# Editing an antibody along the strands of a small bacterial domain

A lysine on one of the target's strands sat in a nest of aromatic rings, with tyrosine and tryptophan side chains from the antibody's heavy chain pressed against it. The target was a gamma-butyrobetaine hydroxylase-like N-terminal domain-containing protein from Alphaproteobacteria, and the binder was an antibody Fv.

Target sequence: MSSNRNKKKYPLEISYSKKNKTLTVFFSNDENYKLSAEYLRISSPSAEVQTHNPQTRLFVPGKRYVDISNIEKVGNYAIRIVFNDGHDTGIYTWEYLYELGSDFEKNWNTYTKGLEKRNLSRELG

Starting design: VH: QVQLVQSGAEVKKPGASVKVSCKASGYSFKNANDHWVRQAPGQGLEWMGTIYLYTGIANYAQKFQGRVSMTRDTSTSTVYMELSSLRYEDTAVYYCARQVYGQGDDFKWSSKLIRWYWGQGTLVTVSS VL: QSVLTQPASVSGSPGQSITISCTGTSSNIGEYYAVSWYQQHPGKAPKLMIYEDSKRPSGVSSRFSGSKSGNTASLTISGLQAEDEADYYCFSDAGIETYVFGGGTKLTVL

Computed backbone of the complex, before any changes:
Amino acid sequence: MSSNRNKKKYPLEISYSKKNKTLTVFFSNDENYKLSAEYLRISSPSAEVQTHNPQTRLFVPGKRYVDISNIEKVGNYAIRIVFNDGHDTGIYTWEYLYELGSDFEKNWNTYTKGLEKRNLSRELG
Amino acid sequence: QVQLVQSGAEVKKPGASVKVSCKASGYSFKNANDHWVRQAPGQGLEWMGTIYLYTGIANYAQKFQGRVSMTRDTSTSTVYMELSSLRYEDTAVYYCARQVYGQGDDFKWSSKLIRWYWGQGTLVTVSS
Amino acid sequence: QSVLTQPASVSGSPGQSITISCTGTSSNIGEYYAVSWYQQHPGKAPKLMIYEDSKRPSGVSSRFSGSKSGNTASLTISGLQAEDEADYYCFSDAGIETYVFGGGTKLTVL
């Protein structure tokens, strides 16, 4: 039986460019996603941002210019991202990074509309 | 080239603790982590845990959970491994080994690249 | 027992070629995970001989070569010499937040 095409999606390479403020993730299925520091910050999987109750979800404003200070590889399953605003509690699994890449349009629209509805902005206040 | 220098050999009694240091002169803690690996006489290599040097967060192998502590001092660029409640079976050479991800401030990792830079080892002997 | 299986010992005569195997699973040696090989002489720190399955660091003899097929990695030493007598360990990721060495193979040069 030859079945080598249906493998779990995981990254073959991850890089962060401080110049572009962009995390690039190249996955095993040949998909390549570019994730901005802002998008990563507002999508942080930490309990501070991603509450257990969808009705109380936090739409974090003022992150348009955020940068990443450091990235730490956690085992063989995730990265920890340290942002220059002091947020460092987000552990981004390979699965979550893939989800962020593949669902960008939906997630970004939800975020920007969430800010608008609450009279909040991406800009520093 | 990263060069890691460890503290000297130690002799300890059962029940004591030992703290081994590991230093790389002139090297940043950005995009770097240290592993600690030990080798008992006549035995293979055993991974003990990892400390992420920028944040100071550490993960320990289950076997050592509760007895091992890994810390770093950014002002001296020194990493420490402390093993408590020593037993005769803890007699081993203890190695620090470092991974560095990327160049300068840019992060880069590949699933096909695993490169450790090893210290010279520290013999810890547990005897009464 | 290590999740990476190596033979306990291998032997060869000077000038021969020998191969040391390291067998694991798709989660630690498979297509996407790099395998390294370390040589260790008694009383010394491990020395990296092969990384990224088949690449040699600067200063490592071309007599050492590595390969990987499926879930098995192989270290081949050609033109065997007395100084090759040592312990050899494969190394790879073992899953979530862990790393593993193979159990080690003692190479004897007869």

All structures and outcomes here were computed, not measured. Numbering runs sequentially along each chain rather than following an antibody scheme. Binder residues are marked heavy or light, and the rest are the target's.

## Trial 1: Heavy 57 and 110

Heavy Ile57Val + heavy Ser110Gly ranked far below the starting design. The shorter valine hardly reached target Arg80, where isoleucine had rested. Glycine may also have loosened the heavy CDR3 loop, since neighbouring heavy Trp109 lost its packing against Glu13.

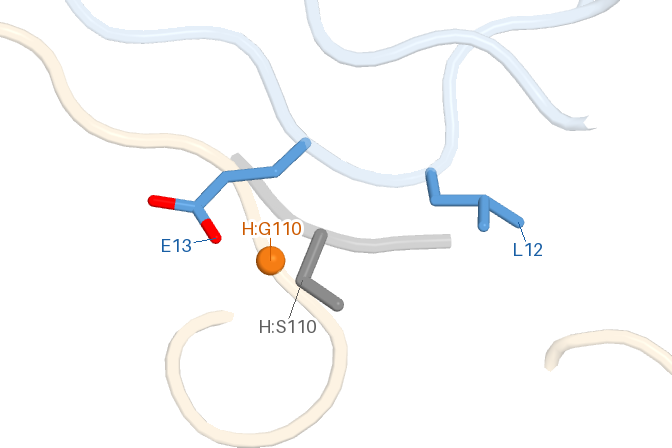
Heavy Ser110Gly beside target Leu12 and Glu13, with the old side chain gray, the new orange and the target's residues blue. In every panel, a dashed line is a polar contact in that particular model; the text follows the consensus of the predictions, so the two can differ.

## Trial 2: Heavy 53 and 54

Heavy Leu53Ile + heavy Tyr54Leu was predicted to impair binding severely. The tyrosine ring had covered target Ser69, Asn70 and Val82, whereas leucine only grazed Ser69. Heavy 53 lost its faint contact with Glu72, the pose shifted, and heavy Thr55 gave up its backbone hydrogen bond to that glutamate.

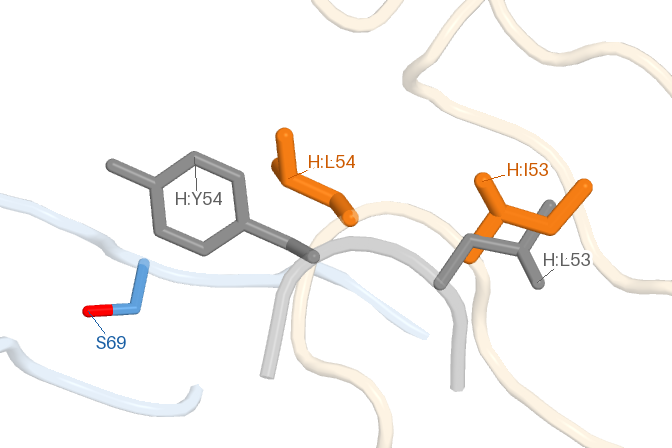
Heavy Tyr54Leu and Leu53Ile near target Ser69, with the old binder overlaid on the new pose.

## Trial 3: Heavy 53 and 110

Heavy Leu53Ile + heavy Ser110Pro came out far behind in the prediction. Both original residues had only brushed the target, and the variant could not be placed reliably. Proline may have distorted the backbone running alongside target Leu12 and Glu13.

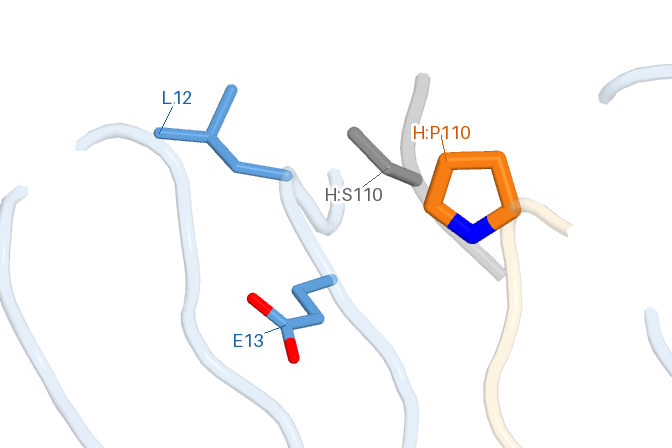
Heavy Ser110Pro with target Leu12 and Glu13.

## Trial 4: Heavy 108 and light 97

With heavy Lys108Pro + light Glu97Asp, the modelled interaction got weaker. Proline removed a salt bridge to target Glu13, and in the shifted pose heavy Phe107 lost its backbone pairing with Tyr16. The aspartate's new contacts with Val74 and Tyr77 apparently did not compensate.

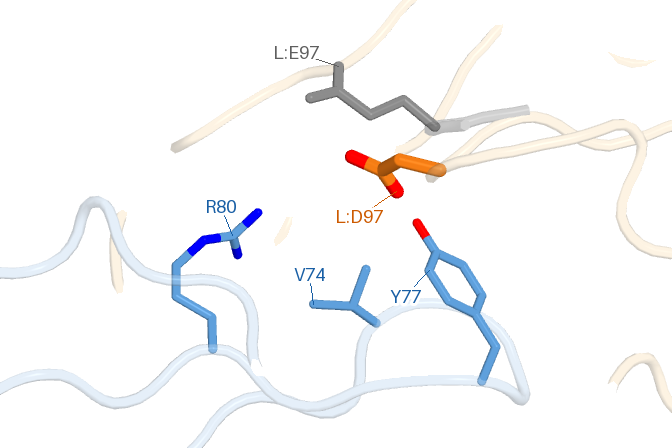
Light Glu97Asp near target Val74, Tyr77 and Arg80, with the old binder overlaid on the new pose.

## Trial 5: Heavy 57 and 99

Heavy Ile57Arg + heavy Gln99Glu was predicted to improve binding and became the best design so far. Arginine traded packing against target Arg80 for a salt bridge and hydrogen bond to Asp88, despite Arg80's like charge nearby. Glutamate paired with Lys73, where glutamine had made no lasting contact. Either charge pair could explain the gain, and the pose also moved.

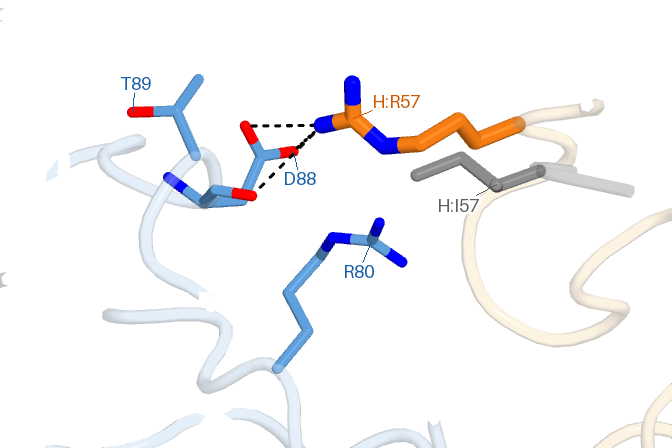
Heavy Ile57Arg with target Arg80, Asp88 and Thr89.

## Trial 6: Heavy 30 and light 31

Heavy Lys30Arg + light Glu31Arg ranked higher, and both edits were kept. Lysine had simply leaned on target Asn70. Heavy Arg30, richer in donor groups, added hydrogen bonds to Asn70 and the Ser69 backbone. Light 31 lost its contact with Lys8, so the visible gains lay on the heavy chain, though neither edit was tested alone.

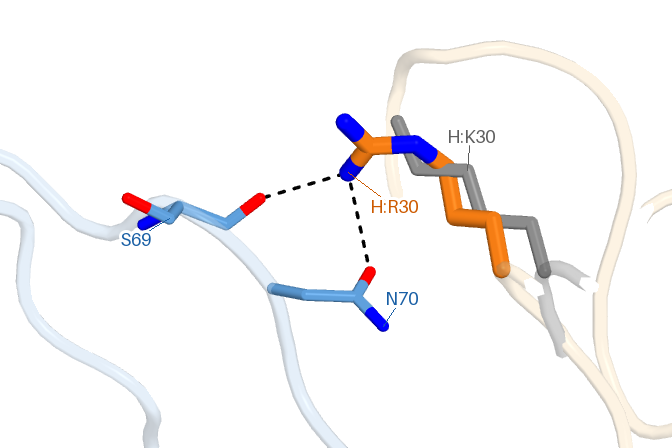
Heavy Lys30Arg with target Ser69 and Asn70.

## Trial 7: Heavy 54 and light 97

Heavy Tyr54Leu + light Glu97Asn was predicted to be very harmful, and no dependable pose emerged. The tyrosine had rested on target Asn70. The glutamate had contacted Tyr77 and Ile91 and formed a salt bridge with Arg80, which neutral asparagine could not reproduce.

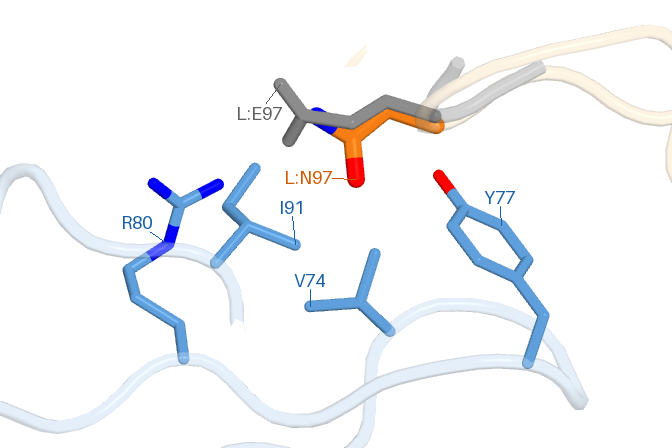
Light Glu97Asn with target Val74, Tyr77, Arg80 and Ile91.

## Trial 8: Heavy 107 and 109

Heavy Phe107Gly + heavy Trp109Leu ranked far lower, leaving the antibody's placement uncertain. Phenylalanine had lain against target Ile14 and Ile71, and tryptophan against Pro11, Ile14 and Lys73. Their backbones had paired with Tyr16 and Ile14, so the large rings probably held this loop against the strand.

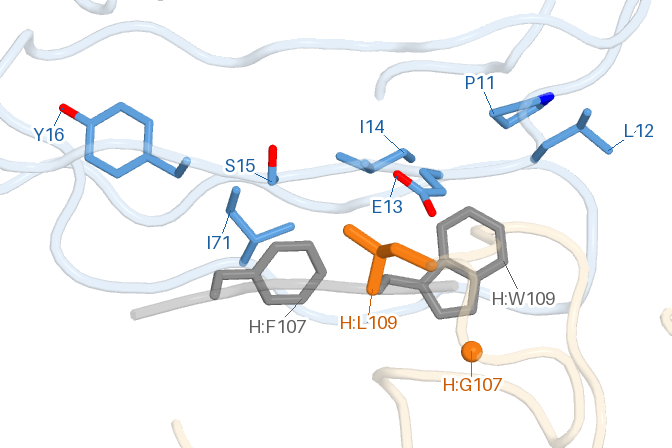
Heavy Trp109Leu and Phe107Gly overlaid on the earlier pose, beside target Pro11 through Tyr16 and Ile71.

## Trial 9: Heavy 55 and light 32

Heavy Thr55Asn + light Tyr32Asp made the modelled interaction much weaker. Asparagine kept a hydrogen bond to target Glu72 but lost threonine's packing and backbone bond. Aspartate, despite its complementary charge, scarcely met Lys8, against which the tyrosine ring had rested.

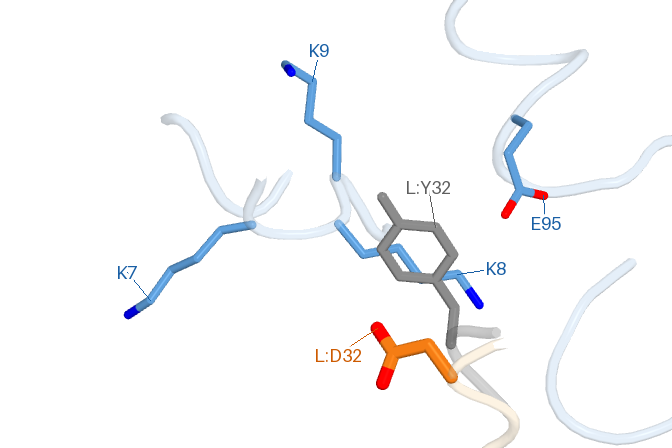
Light Tyr32Asp with target Lys7, Lys8, Lys9 and Glu95.

## Trial 10: Heavy 108 and light 33

Heavy Lys108Gln + light Tyr33Ala was predicted to be harmless, ranking about level, and was not kept. Lysine's packing against target Ser15 faded and tyrosine's against Tyr77 disappeared, while light Glu97 picked up Val74. The lost contacts seemed dispensable in this design, where the lysine had no salt bridge to give up.

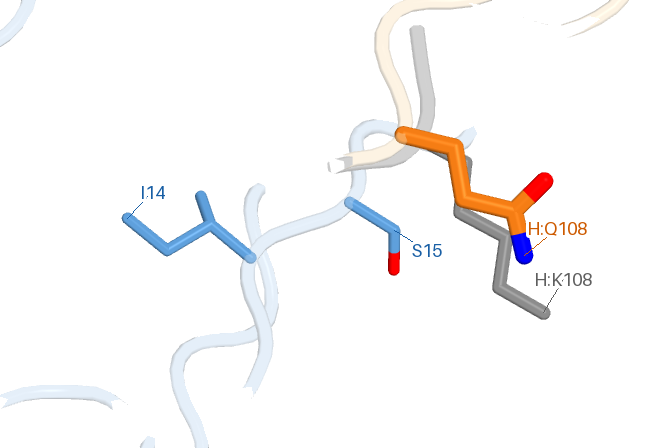
Heavy Lys108Gln with target Ile14 and Ser15.

## Trial 11: Heavy 110 and light 99

Heavy Ser110Val + light Tyr99Ser came out behind in the prediction. Valine sat more closely against target Glu13, but light Ser99 lost the tyrosine's packing and hydrogen bond at Gly75. Reaching that glycine's backbone plausibly required a long side chain.

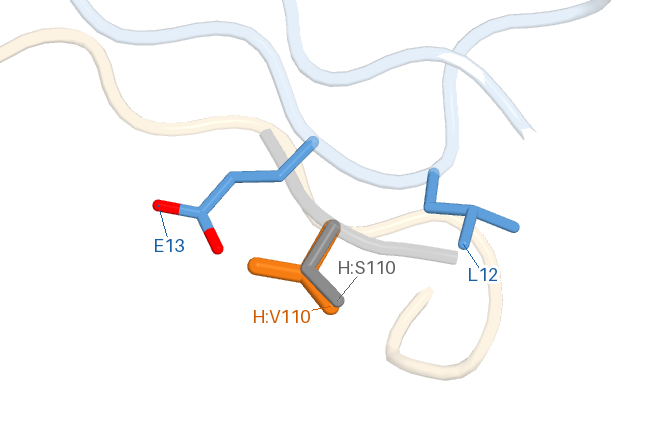
Heavy Ser110Val with target Leu12 and Glu13.

## Trial 12: Heavy 113 and light 33

Heavy Leu113Phe + light Tyr33Pro strengthened the modelled interaction and became the best design so far. Proline settled against target Tyr10, whereas tyrosine had met Tyr77, and neighbouring light Tyr32 gained packing with Tyr10 and Trp94. Proline's rigidity may have positioned the loop for this aromatic patch. Heavy 113 made no consistent target contact before or after, but could have helped indirectly.

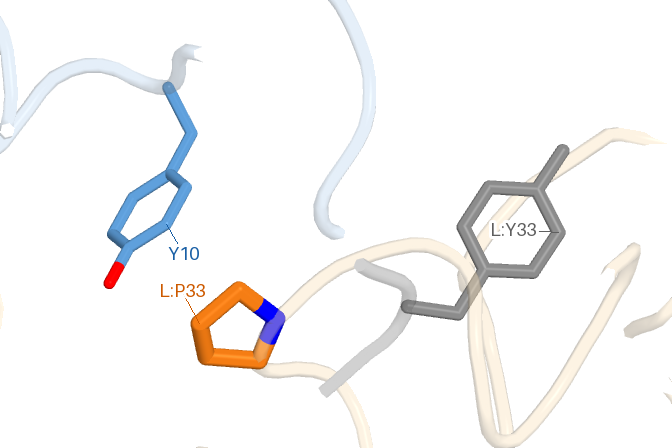
Light Tyr33Pro beside target Tyr10, with the old binder overlaid on the new pose.

## Trial 13: Heavy 101 and light 32

Heavy Tyr101Glu + light Tyr32Trp was predicted to impair binding greatly. Glutamate stayed against target Lys73 but lost Glu72, possibly through charge repulsion. Tryptophan retained the contacts with Tyr10, Tyr77 and Trp94, yet lost tyrosine's packing against Lys8 and its hydrogen bond to Glu95.

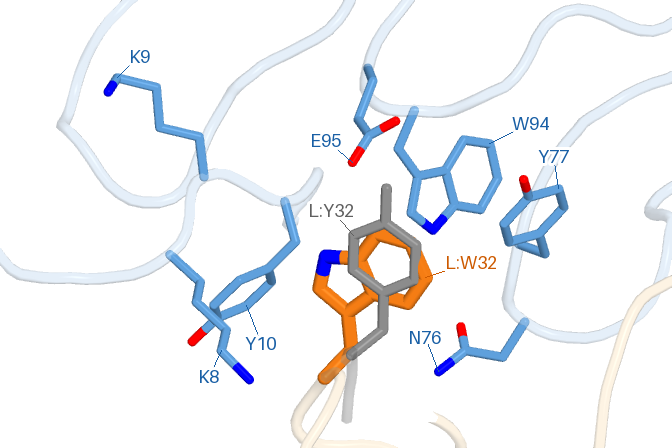
Light Tyr32Trp with target residues including Lys8, Tyr10, Tyr77, Trp94 and Glu95.

## Trial 14: Heavy 31 and 99

Heavy Asn31Glu + heavy Glu99Ser fell far behind in the prediction. Serine erased the salt bridge to target Lys73, while heavy 31 lost only a glancing contact with Asn70. The broken charge pair was the clearest change, although the added charge at heavy 31 may also have hurt.

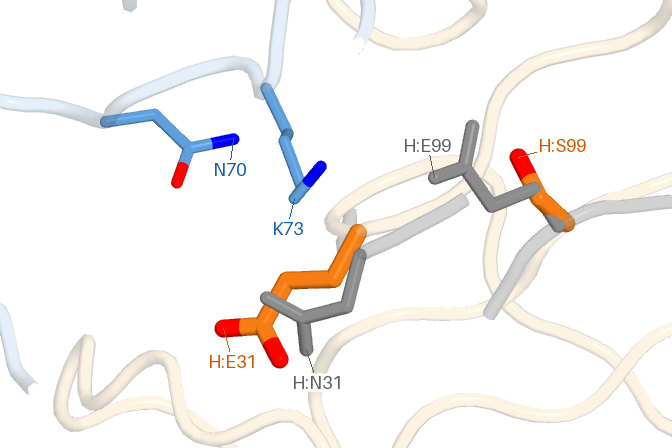
Heavy Glu99Ser and Asn31Glu with target Asn70 and Lys73.

## Trial 15: Heavy 33 and 55

Heavy Asn33Ser + heavy Thr55Asn left predicted binding about unchanged and was not carried forward. The edits cost hydrogen bonds to the target's Lys73 backbone and Glu72, respectively. Neighbours appeared to compensate, as heavy Tyr52 bonded to that backbone and heavy Arg57 paired with Glu72. This tolerance for heavy Thr55Asn cast suspicion on light Tyr32Asp in trial 9, though the surrounding design differed.

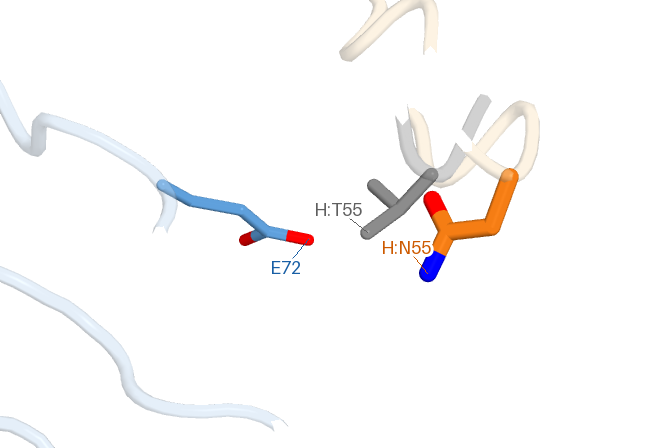
Heavy Thr55Asn beside target Glu72, with the old binder overlaid on the new pose.

## Trial 16: Heavy 108 and light 33

Heavy Lys108Arg + light Pro33Tyr ranked lower than the best design so far. Lysine had regained its salt bridge to target Glu13 in that design, and arginine lost it despite carrying the same charge. The restored tyrosine returned to Tyr77, and both light 32 and light 33 let go of Tyr10.

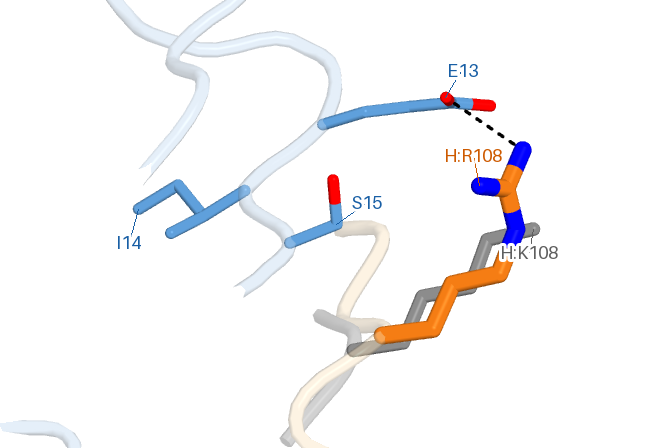
Heavy Lys108Arg with target Glu13, Ile14 and Ser15.

## The resulting design

The overall best came from trial 12 and ranked far above the start, with a confidently predicted interface. It carried heavy Lys30Arg + Ile57Arg + Gln99Glu + Leu113Phe and light Glu31Arg + Tyr33Pro.

Final design: VH: QVQLVQSGAEVKKPGASVKVSCKASGYSFRNANDHWVRQAPGQGLEWMGTIYLYTGRANYAQKFQGRVSMTRDTSTSTVYMELSSLRYEDTAVYYCAREVYGQGDDFKWSSKFIRWYWGQGTLVTVSS VL: QSVLTQPASVSGSPGQSITISCTGTSSNIGRYPAVSWYQQHPGKAPKLMIYEDSKRPSGVSSRFSGSKSGNTASLTISGLQAEDEADYYCFSDAGIETYVFGGGTKLTVL

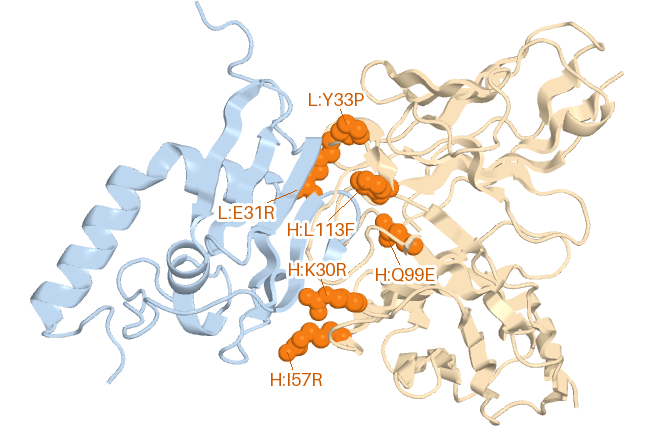
The whole final complex, with the target pale blue, the binder pale orange and side chains that differ from the start as orange spheres.

## What this target wants

The predictions favored aromatic side chains along the target's strands: heavy Phe107 and Trp109 over Ile14, heavy Tyr54 near Asn70 and Val82, and heavy Tyr101 across Glu72 and Lys73. On the light chain they favored Tyr32 and Pro33 beside target Tyr10, with light Tyr99 reaching Gly75.

Around those rings they favored well-placed charged side chains: heavy Glu99 for Lys73, heavy Arg57 for Asp88, heavy Lys108 for Glu13, and heavy Arg30 for hydrogen bonds at Ser69 and Asn70.

Because edits came in pairs, each single preference remains an inference. Taken together, the predictions argued against shrinking the aromatic side chains or making them acidic, removing the partner of target Lys73, putting proline at heavy 108, and replacing heavy Ser110 with glycine, proline or valine.